# Redesigning a minibinder against a HAD family phosphatase

The target is a HAD family phosphatase from Nitrosopumilaceae.

Target sequence: MTKIKCILFDIGGVLVDWHMSWITSEVSTRFDIKEDLIISAFDKHLPELDSGKINESNFWRKIAIETKSDSLKNTKESLWDTYFRKNAVPKTEVKKFSVDLKQNGFTIGIISNIEKVTHNIVNDWNIISHFEYQFMSYQIGLSKPDPRIYEHVIQRLPYSVDEILFIDDKPSNVESAENCGMSSIHFRNLDDLQSALNQLEVRI

Starting binder: MPPLDPEAVARFRRADRALIAAAGRFRRILRRDGSRDSPAARAARRRFLAAWRDYDRVWDQLYDEYGDHLPDLEE

Computed backbone of the complex, before any changes:
């Protein structure tokens, strides 16, 4: 007998096999920039992109300044579009499992740290169209693990916080959601997720 | 980028407040009735979904006008 009625999924690392090192590696190789410099610049500016404070063009301009790269500065291409499409792989088995949850009476939704370009791609790939409520960091102006994004989400759902389950592959996001009162599962793979759900008595 | 129009921000904030209120009302009715199938629960669901659609529509209009430079809507 579970209180859980609403299950919120992350996109990256859960519904899509994607890692930030893949784009930092691609940019390092293409523009001949030491990857450590790119990683440091991402640590600084990616939160601004994910919260919608800057767009992709401004993001790459800031990275080019930090890494002192004229070739990156002069690029007009959407590198997020290019390298996400090249490297990311939808997790079809996780999508299928989320459909099964919905068919068994659970409401399913999204909380994702994501920017506009990647959001368009996952829509084009039809990964998230069956999720009823979708909370995207760039639209909200807040990102995980800031507790304010979880508070924003809880206020806008017709569920008590103890009826909401959150699934994310990043431990800091999970810990912050737990501190806000949501049950949470640290996602590693589908088999582990199914085991954790059984322990919470969430049944397909 | 045009400067942020106070009326456009006000429209979004009204839609956001309406969504929060509709979610809260729906949640209270579900607790009271213990069922999603009561007439009150079905009506509350319709109002909540309408508020959600309106929120999305107003956000899309604001985003179309101001783009990626909407960072301060959570005040």
């Amino acid at each position: 007998m579970t209180k859980i009625k609403c299950i919120l999924f992350d996109i990256g690392g859960v519904l899509v096999d994607w890692h930030m090192s893949w784009i930092t590696s691609e940019v390092s190789t293409r523009f001949d920039i030491k990857e450590d410099l790119i990683i440091s610049a991402f640590d600084k500016h990616l939160p601004e992109l994910d919260s919608g404070k800057i767009n992709e063009s401004n993001f790459w301009r800031k990275i080019a300044i930090e890494t002192k790269s004229d070739s990156l500065k002069n690029t007009k291409e959407s590198l997020w579009d290019t390298y996400f499409r090249k490297n990311a792989v939808p997790k079809t088995e996780v999508k299928k499992f989320s459909v099964d949850l919905k068919q068994n009476g659970f409401t399913i939704g999204i909380i994702s740290n994501i920017e506009k370009v990647t959001h368009n791609i996952v829509n084009d790939w039809n990964i998230i169209s069956h999720f009823e409520y979708q909370f995207m960091s760039y639209q909200i102006g807040l990102s995980k693990p800031d507790p304010r994004i979880y508070e924003h989400v809880i206020q806008r759902l017709p569920y008590s916080v103890d009826e909401i389950l959150f699934i994310d592959d990043k431990p800091s996001n999970v810990e912050s959601a737990e501190n806000c009162g949501m049950s949470s599962i640290h996602f590693r793979n589908l088999d582990d997720l199914q085991s954790a759900l059984n322990q919470l008595e969430v049944r397909i | 980028m045009p400067p942020l129009d106070p009326e456009a921000v006000a429209r979004f904030r009204r839609a956001d407040r309406a969504l929060i209120a509709a979610a809260g009302r729906f949640r209270r009715i579900l607790r009271r009735d213990g069922s999603r199938d009561s007439p009150a629960a079905r009506a509350a669901r319709r109002r909540f979904l309408a508020a959600w659609r309106d929120y999305d529509r107003v956000w899309d209009q604001l985003y179309d006008e101001y783009g990626d430079h909407l960072p301060d809507l959570e005040e």

All structures and binding outcomes here are computed predictions, not measurements.

## Trial 1

Model output for R31->Y + H69->I: essentially unaltered binding to the target. The starting binder has no reliable placement on the target. Putting an aromatic ring in its first helix and a hydrophobic residue in a loop does not give it one, so there are no contacts to compare. The starting binder remains the parent sequence.

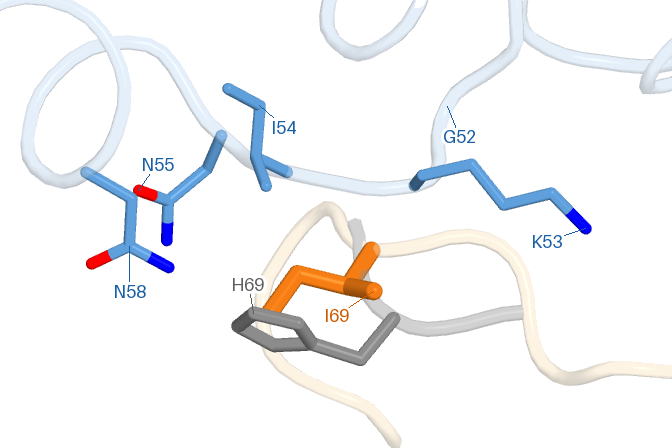
H69->I near target G52, K53 and N55, with the old side chain gray, the new one orange and target residues blue. Dashes in these pictures mark polar contacts in a single prediction; some don't hold up in repeat predictions, and the text doesn't count them.

## Trial 2

As a variant of the parent sequence, F26->Y + G67->L is a stronger predicted binder. It now settles into a defined position, with Y26 in helix 1 resting against target P158, while L67 in the loop makes no consistent contact. Aromatic rings pair well with proline, but the two changes arrive together, so neither can claim the gain. Both are carried forward.

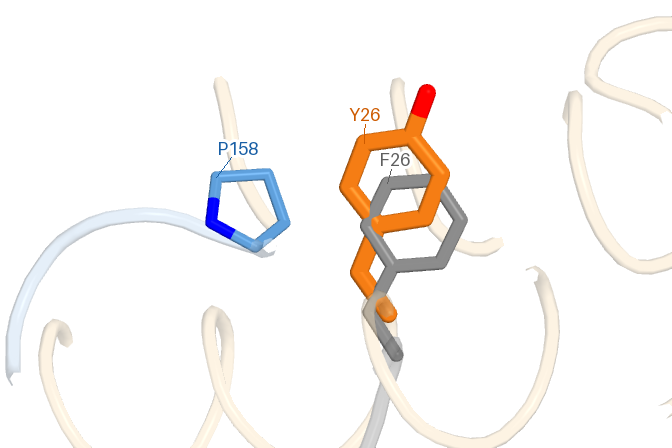
F26->Y beside target P158.

## Trial 3

Under F48->N + D56->Q + E74->F, predicted binding is better. In helix 2, F48 lies against target Y133 and P158, whereas N48 keeps the Y133 contact and adds a hydrogen bond to it. Neither D56 nor E74 engages the target steadily, but Q56 grazes target Q134 and Q139, and F74 in helix 3 lies across target Q139, I140 and G141.

The binder also shifts, bringing I20 onto target Q155, W52 onto target Q134 and Y63 onto target Y138. The broader interface plausibly explains the gain, and all three changes join the parent sequence.

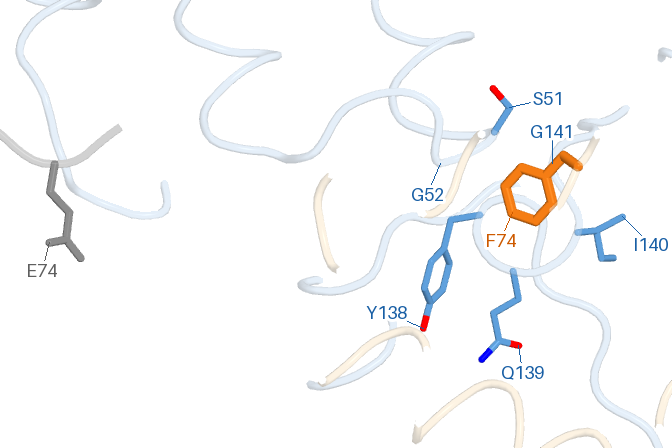
E74->F near target Q139, I140 and G141, with the old binder laid onto the new pose.

## Trial 4

The model output for L67->I + D68->L is about the same binding as before. Both original loop residues only brush target N55. I67 rests on target G52, while L68 finds no lasting partner. Further along, P71 loses target K53, and F74 loses target Q139 and G141, so gains and losses may cancel. The parent sequence stays.

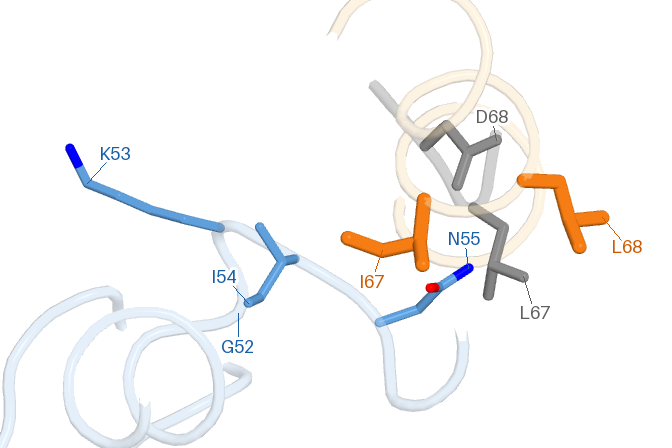
L67->I + D68->L alongside target G52, K53, I54 and N55.

## Trial 5

Compared with the parent sequence, R27->F + D68->Q is predicted to be a far weaker binder. R27 in helix 1 hydrogen-bonds to the backbone of target L157 and lies along target P158 and Y159, while D68 only skims target N55. The variant cannot be placed reliably. A phenylalanine side chain cannot donate that hydrogen bond, which makes position 27 the likelier cause. Neither change is kept.

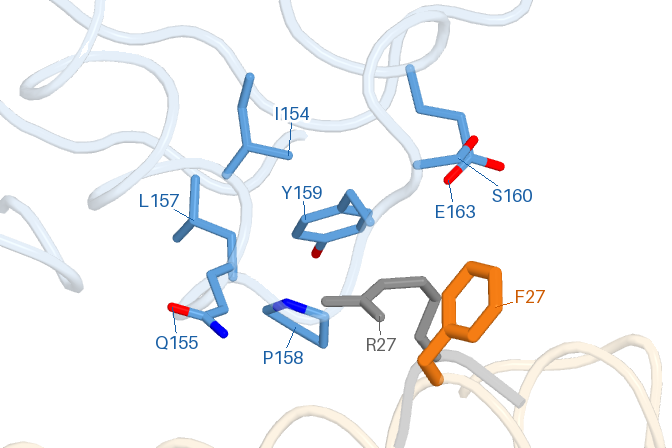
R27->F near target L157, P158 and Y159.

## Trial 6

Under I20->L + A23->Y + R31->L, modelled binding is far worse. All three sit in helix 1, where I20 contacts target Q155 and R156, and A23 tucks against target R156 and L157. R31 makes a hydrogen bond to target S160 and a salt bridge to target E163.

No convincing complex remains. Tyrosine may be too bulky for alanine's place, and leucine cannot reproduce arginine's polar bonds, but these effects cannot be separated. The changes are dropped.

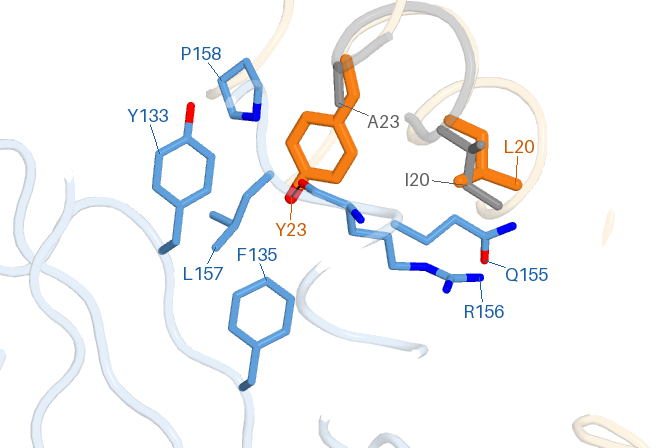
A23->Y + I20->L near target Q155, R156 and L157.

## Trial 7

Model output for I20->M + R36->E: impaired binding. M20 keeps the contact with target R156 but gives up target Q155. In the loop after helix 1, R36 hydrogen-bonds to the backbone of target G105, whereas E36 only grazes target K5, G105 and Y159. Binder R27 also loses target Y159. The backbone here probably needs a hydrogen-bond donor, which glutamate's side chain lacks. The parent sequence stands.

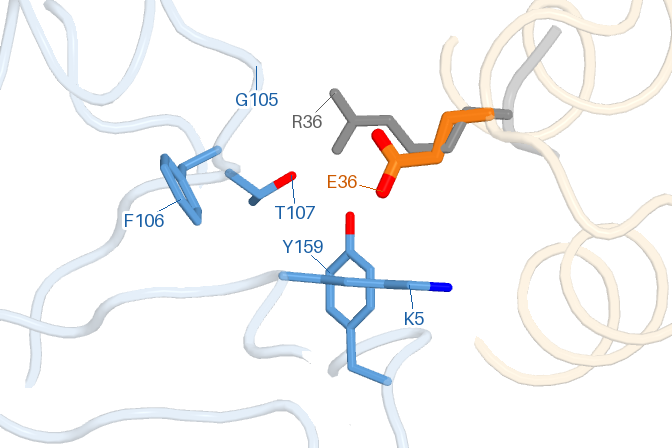
R36->E near target K5, G105 and Y159.

## Trial 8

As a variant of the parent sequence, L19->T + R27->V is expected to bind more weakly. In helix 1, the packing of L19 against target R156 fades to a light touch with threonine. V27 still meets target P158 but lacks arginine's bond to the target L157 backbone.

Elsewhere, R36 trades its bond to target G105 for contact with target Y159, and Y55 gains a bond to the target Q139 backbone. That apparently does not make up for the shorter side chains, and neither change is retained.

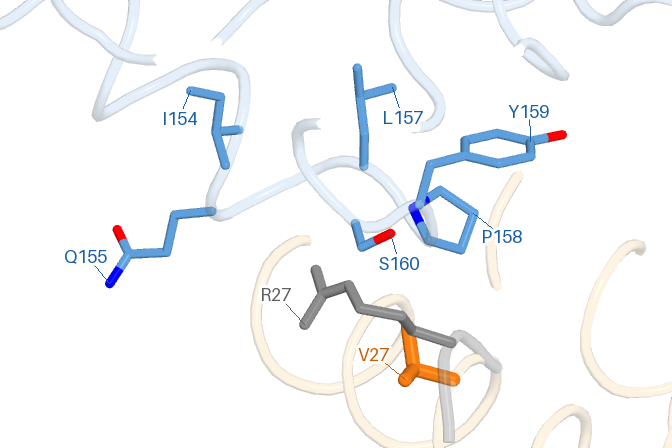
R27->V beside target L157, P158 and Y159.

## Trial 9

With A23->H + R36->T, computed binding is far worse. The variant has no dependable position on the target. Histidine may crowd target R156 and L157, where A23 fits closely, and threonine is probably too short to replace the R36 bond to the target G105 backbone. Both changes are discarded.

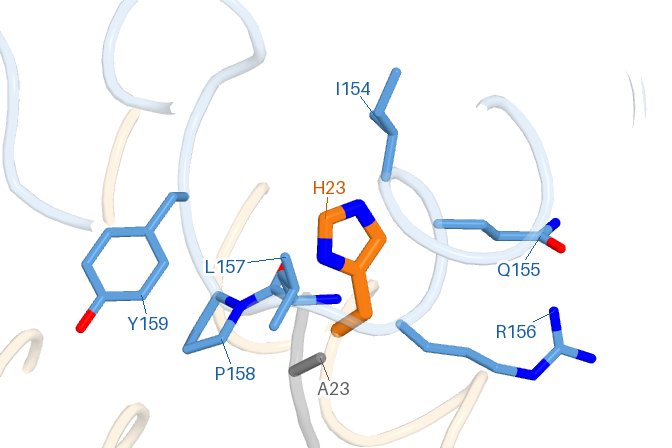
A23->H near target R156, L157 and P158.

## Trial 10

Model output for R45->K + Q56->F + W59->H: severely impaired binding. Along helix 2 of the parent sequence, R45 forms a salt bridge with target E132, and Q56 lightly touches target Q134 and Q139. W59 lies on target Y138 and Q139 and hydrogen-bonds to the latter's backbone.

The variant has no trustworthy placement. Lysine keeps the charge but changes its geometry, phenylalanine puts a nonpolar ring beside polar glutamines, and histidine offers less surface. Any of these could contribute, and the parent sequence is unchanged.

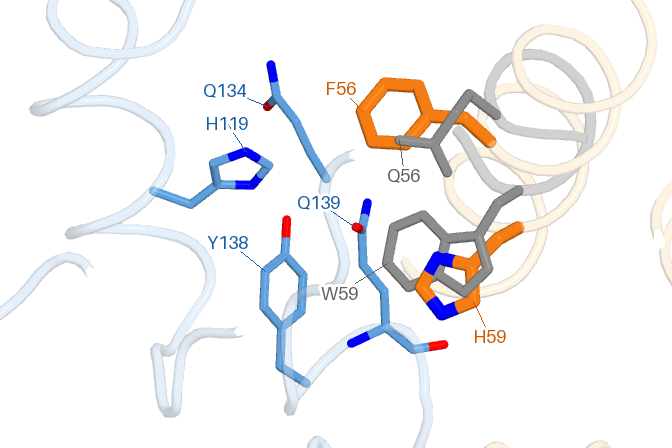
W59->H + Q56->F near target Q134, Y138 and Q139.

## Trial 11

Relative to the parent sequence, A23->L + Y26->F + R36->Q is a weaker predicted binder. L23 keeps alanine's contacts with target R156 and L157 and adds target P158, which F26 also meets, as Y26 does. Q36 hydrogen-bonds to target Y159 in place of target G105.

New hydrogen bonds link binder R27, R45 and Q56 to target I154, T107 and Q134 respectively, while I20 loses target Q155 and R27 loses target Y159. Leucine may nudge helix 1, but the contacts do not clearly explain the decline. Nothing is carried forward.

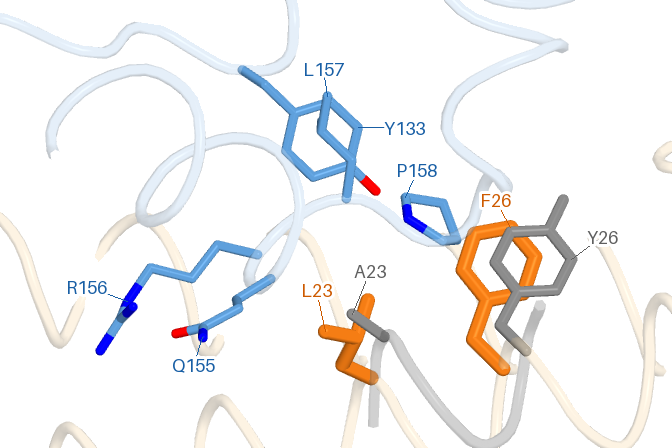
A23->L + Y26->F beside target R156, L157 and P158.

## Trial 12

Under R36->Q + L67->S, predicted binding is largely unaffected. This time Q36 preserves the bond to the target G105 backbone, suggesting that a neutral donor can stand in for arginine. S67, like L67, stays peripheral, brushing target G52, K53 and N55. Binder D60 gains a hydrogen bond to target Q139, while R27 loses target Y159 and W52 loses target F135. The parent sequence is retained.

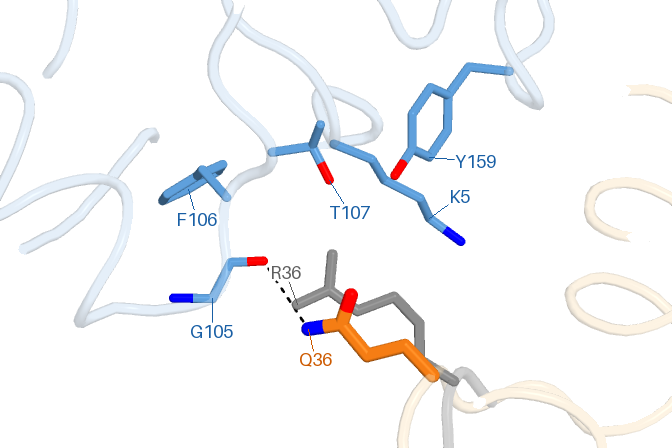
R36->Q near target G105, F106 and Y159.

## Trial 13

The model output for D16->A + R31->F + R36->I is greatly impaired binding. D16 in helix 1 forms a salt bridge with target R156, R31 bonds to target S160 and E163, and R36 bonds to the target G105 backbone. None of the nonpolar replacements can make those interactions, which probably explains why no credible complex is found. The changes are not kept.

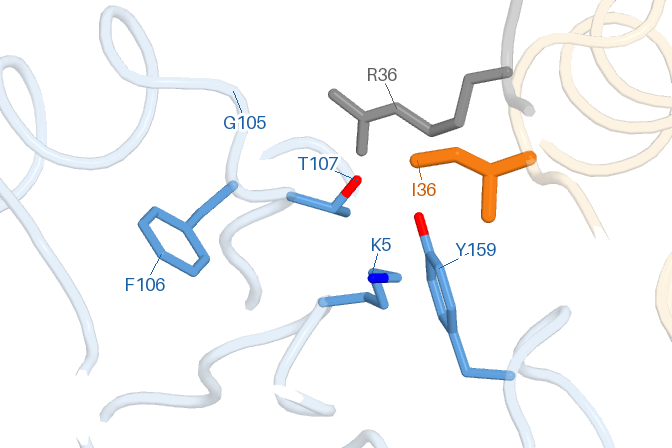
R36->I near target K5, G105 and Y159.

## Trial 14

As a variant of the parent sequence, W52->Q + W59->H is predicted to be a far stronger binder. In helix 2, W52 covers target Y133, Q134 and F135. Q52 keeps the contact with target Y133 and hydrogen-bonds to the backbone of target Q134, in a strand. H59 rests on target Y138 and Q139 as tryptophan does, but its backbone partner switches from target Q139 to Y138.

Binder L30 now meets target P158, and R45 and L49 press against target E132, although R27 loses target Y159. Smaller polar side chains may let the helix seat more closely. W59->H also appears in trial 10, so it is no guarantee of improvement, and the credit belongs to the pair. Both enter the parent sequence.

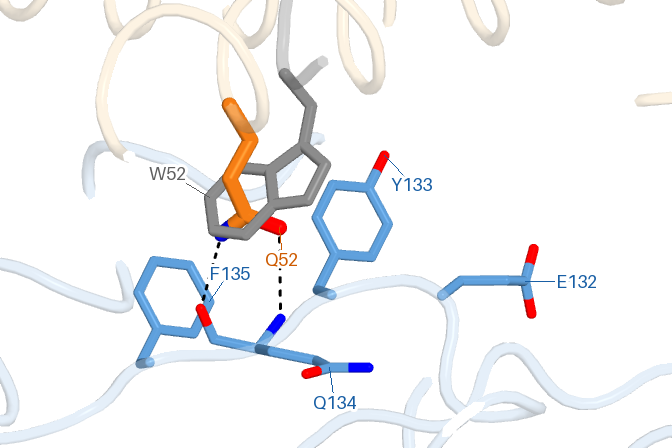
W52->Q beside target E132, Y133, Q134 and F135.

## Trial 15

Under R36->L + Q56->L, modelled binding is worse. R36 rests on target G105 and bonds to its backbone, whereas L36 merely skims target G105 and Y159. In the current parent sequence, Q56 hydrogen-bonds to target Q139 and the target Q134 backbone, but L56 keeps only the packing on target Q139. Binder L49 also loses target E132, and Q52 loses its bond to target Q134. The missing hydrogen bonds are the likely cost, and both changes are dropped.

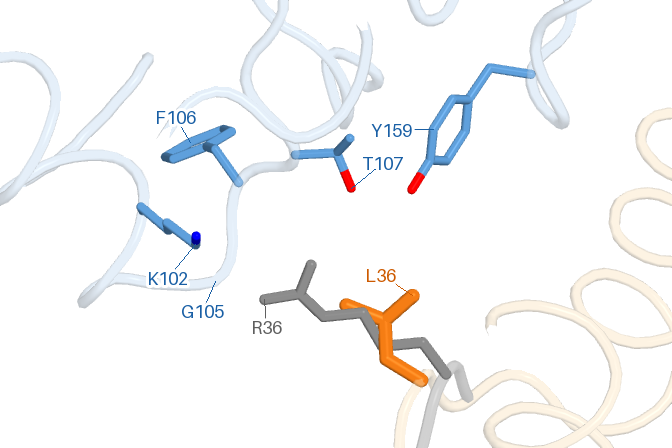
R36->L near target G105, F106 and Y159.

## The final design and what the target wants

The best design comes from trial 14 and is predicted to bind far better than the start, with a confidently modelled interface. It carries F26->Y + F48->N + W52->Q + D56->Q + W59->H + G67->L + E74->F.

Final sequence: MPPLDPEAVARFRRADRALIAAAGRYRRILRRDGSRDSPAARAARRRNLAAQRDYQRVHDQLYDEYLDHLPDLFE

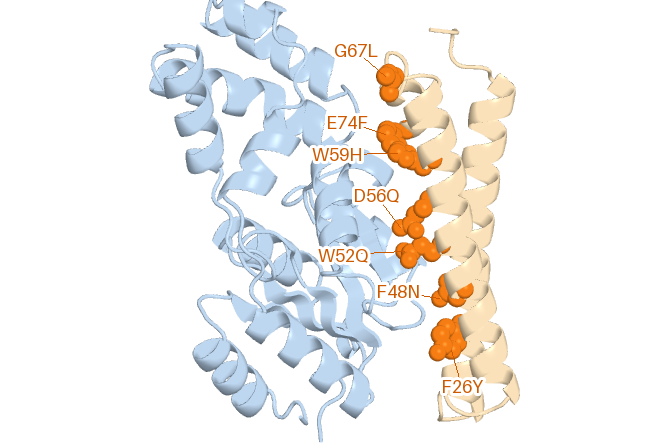
The final complex, with the target pale blue, the binder pale orange and side chains that differ from the start as orange spheres.

In helix 1, the predictions favor close packing against target Q155 to Y159, using hydrophobic L19, I20 and L30, a small residue at 23 and an aromatic ring at 26. Polar anchors accompany that packing, with acidic D16 pairing with target R156 and R27 reaching the target L157 backbone. Loop position 36 suits a long hydrogen-bond donor for target G105, either arginine or, in some contexts, glutamine.

In helix 2, they favor R45 opposite target E132, followed by modestly sized polar residues. N48, Q52, Q56 and H59 hydrogen-bond along target Y133, Q134, Y138 and Q139, often to the backbone. Aromatic Y63 and F74 extend the packing, while loop position 67 appears tolerant of substitution.

Every trial combines changes, so preferences at single positions remain inferences. With that caveat, the predictions argue against bulk at 23, hydrophobic replacements at 27 or 56, and acidic, short or nonpolar side chains at 36.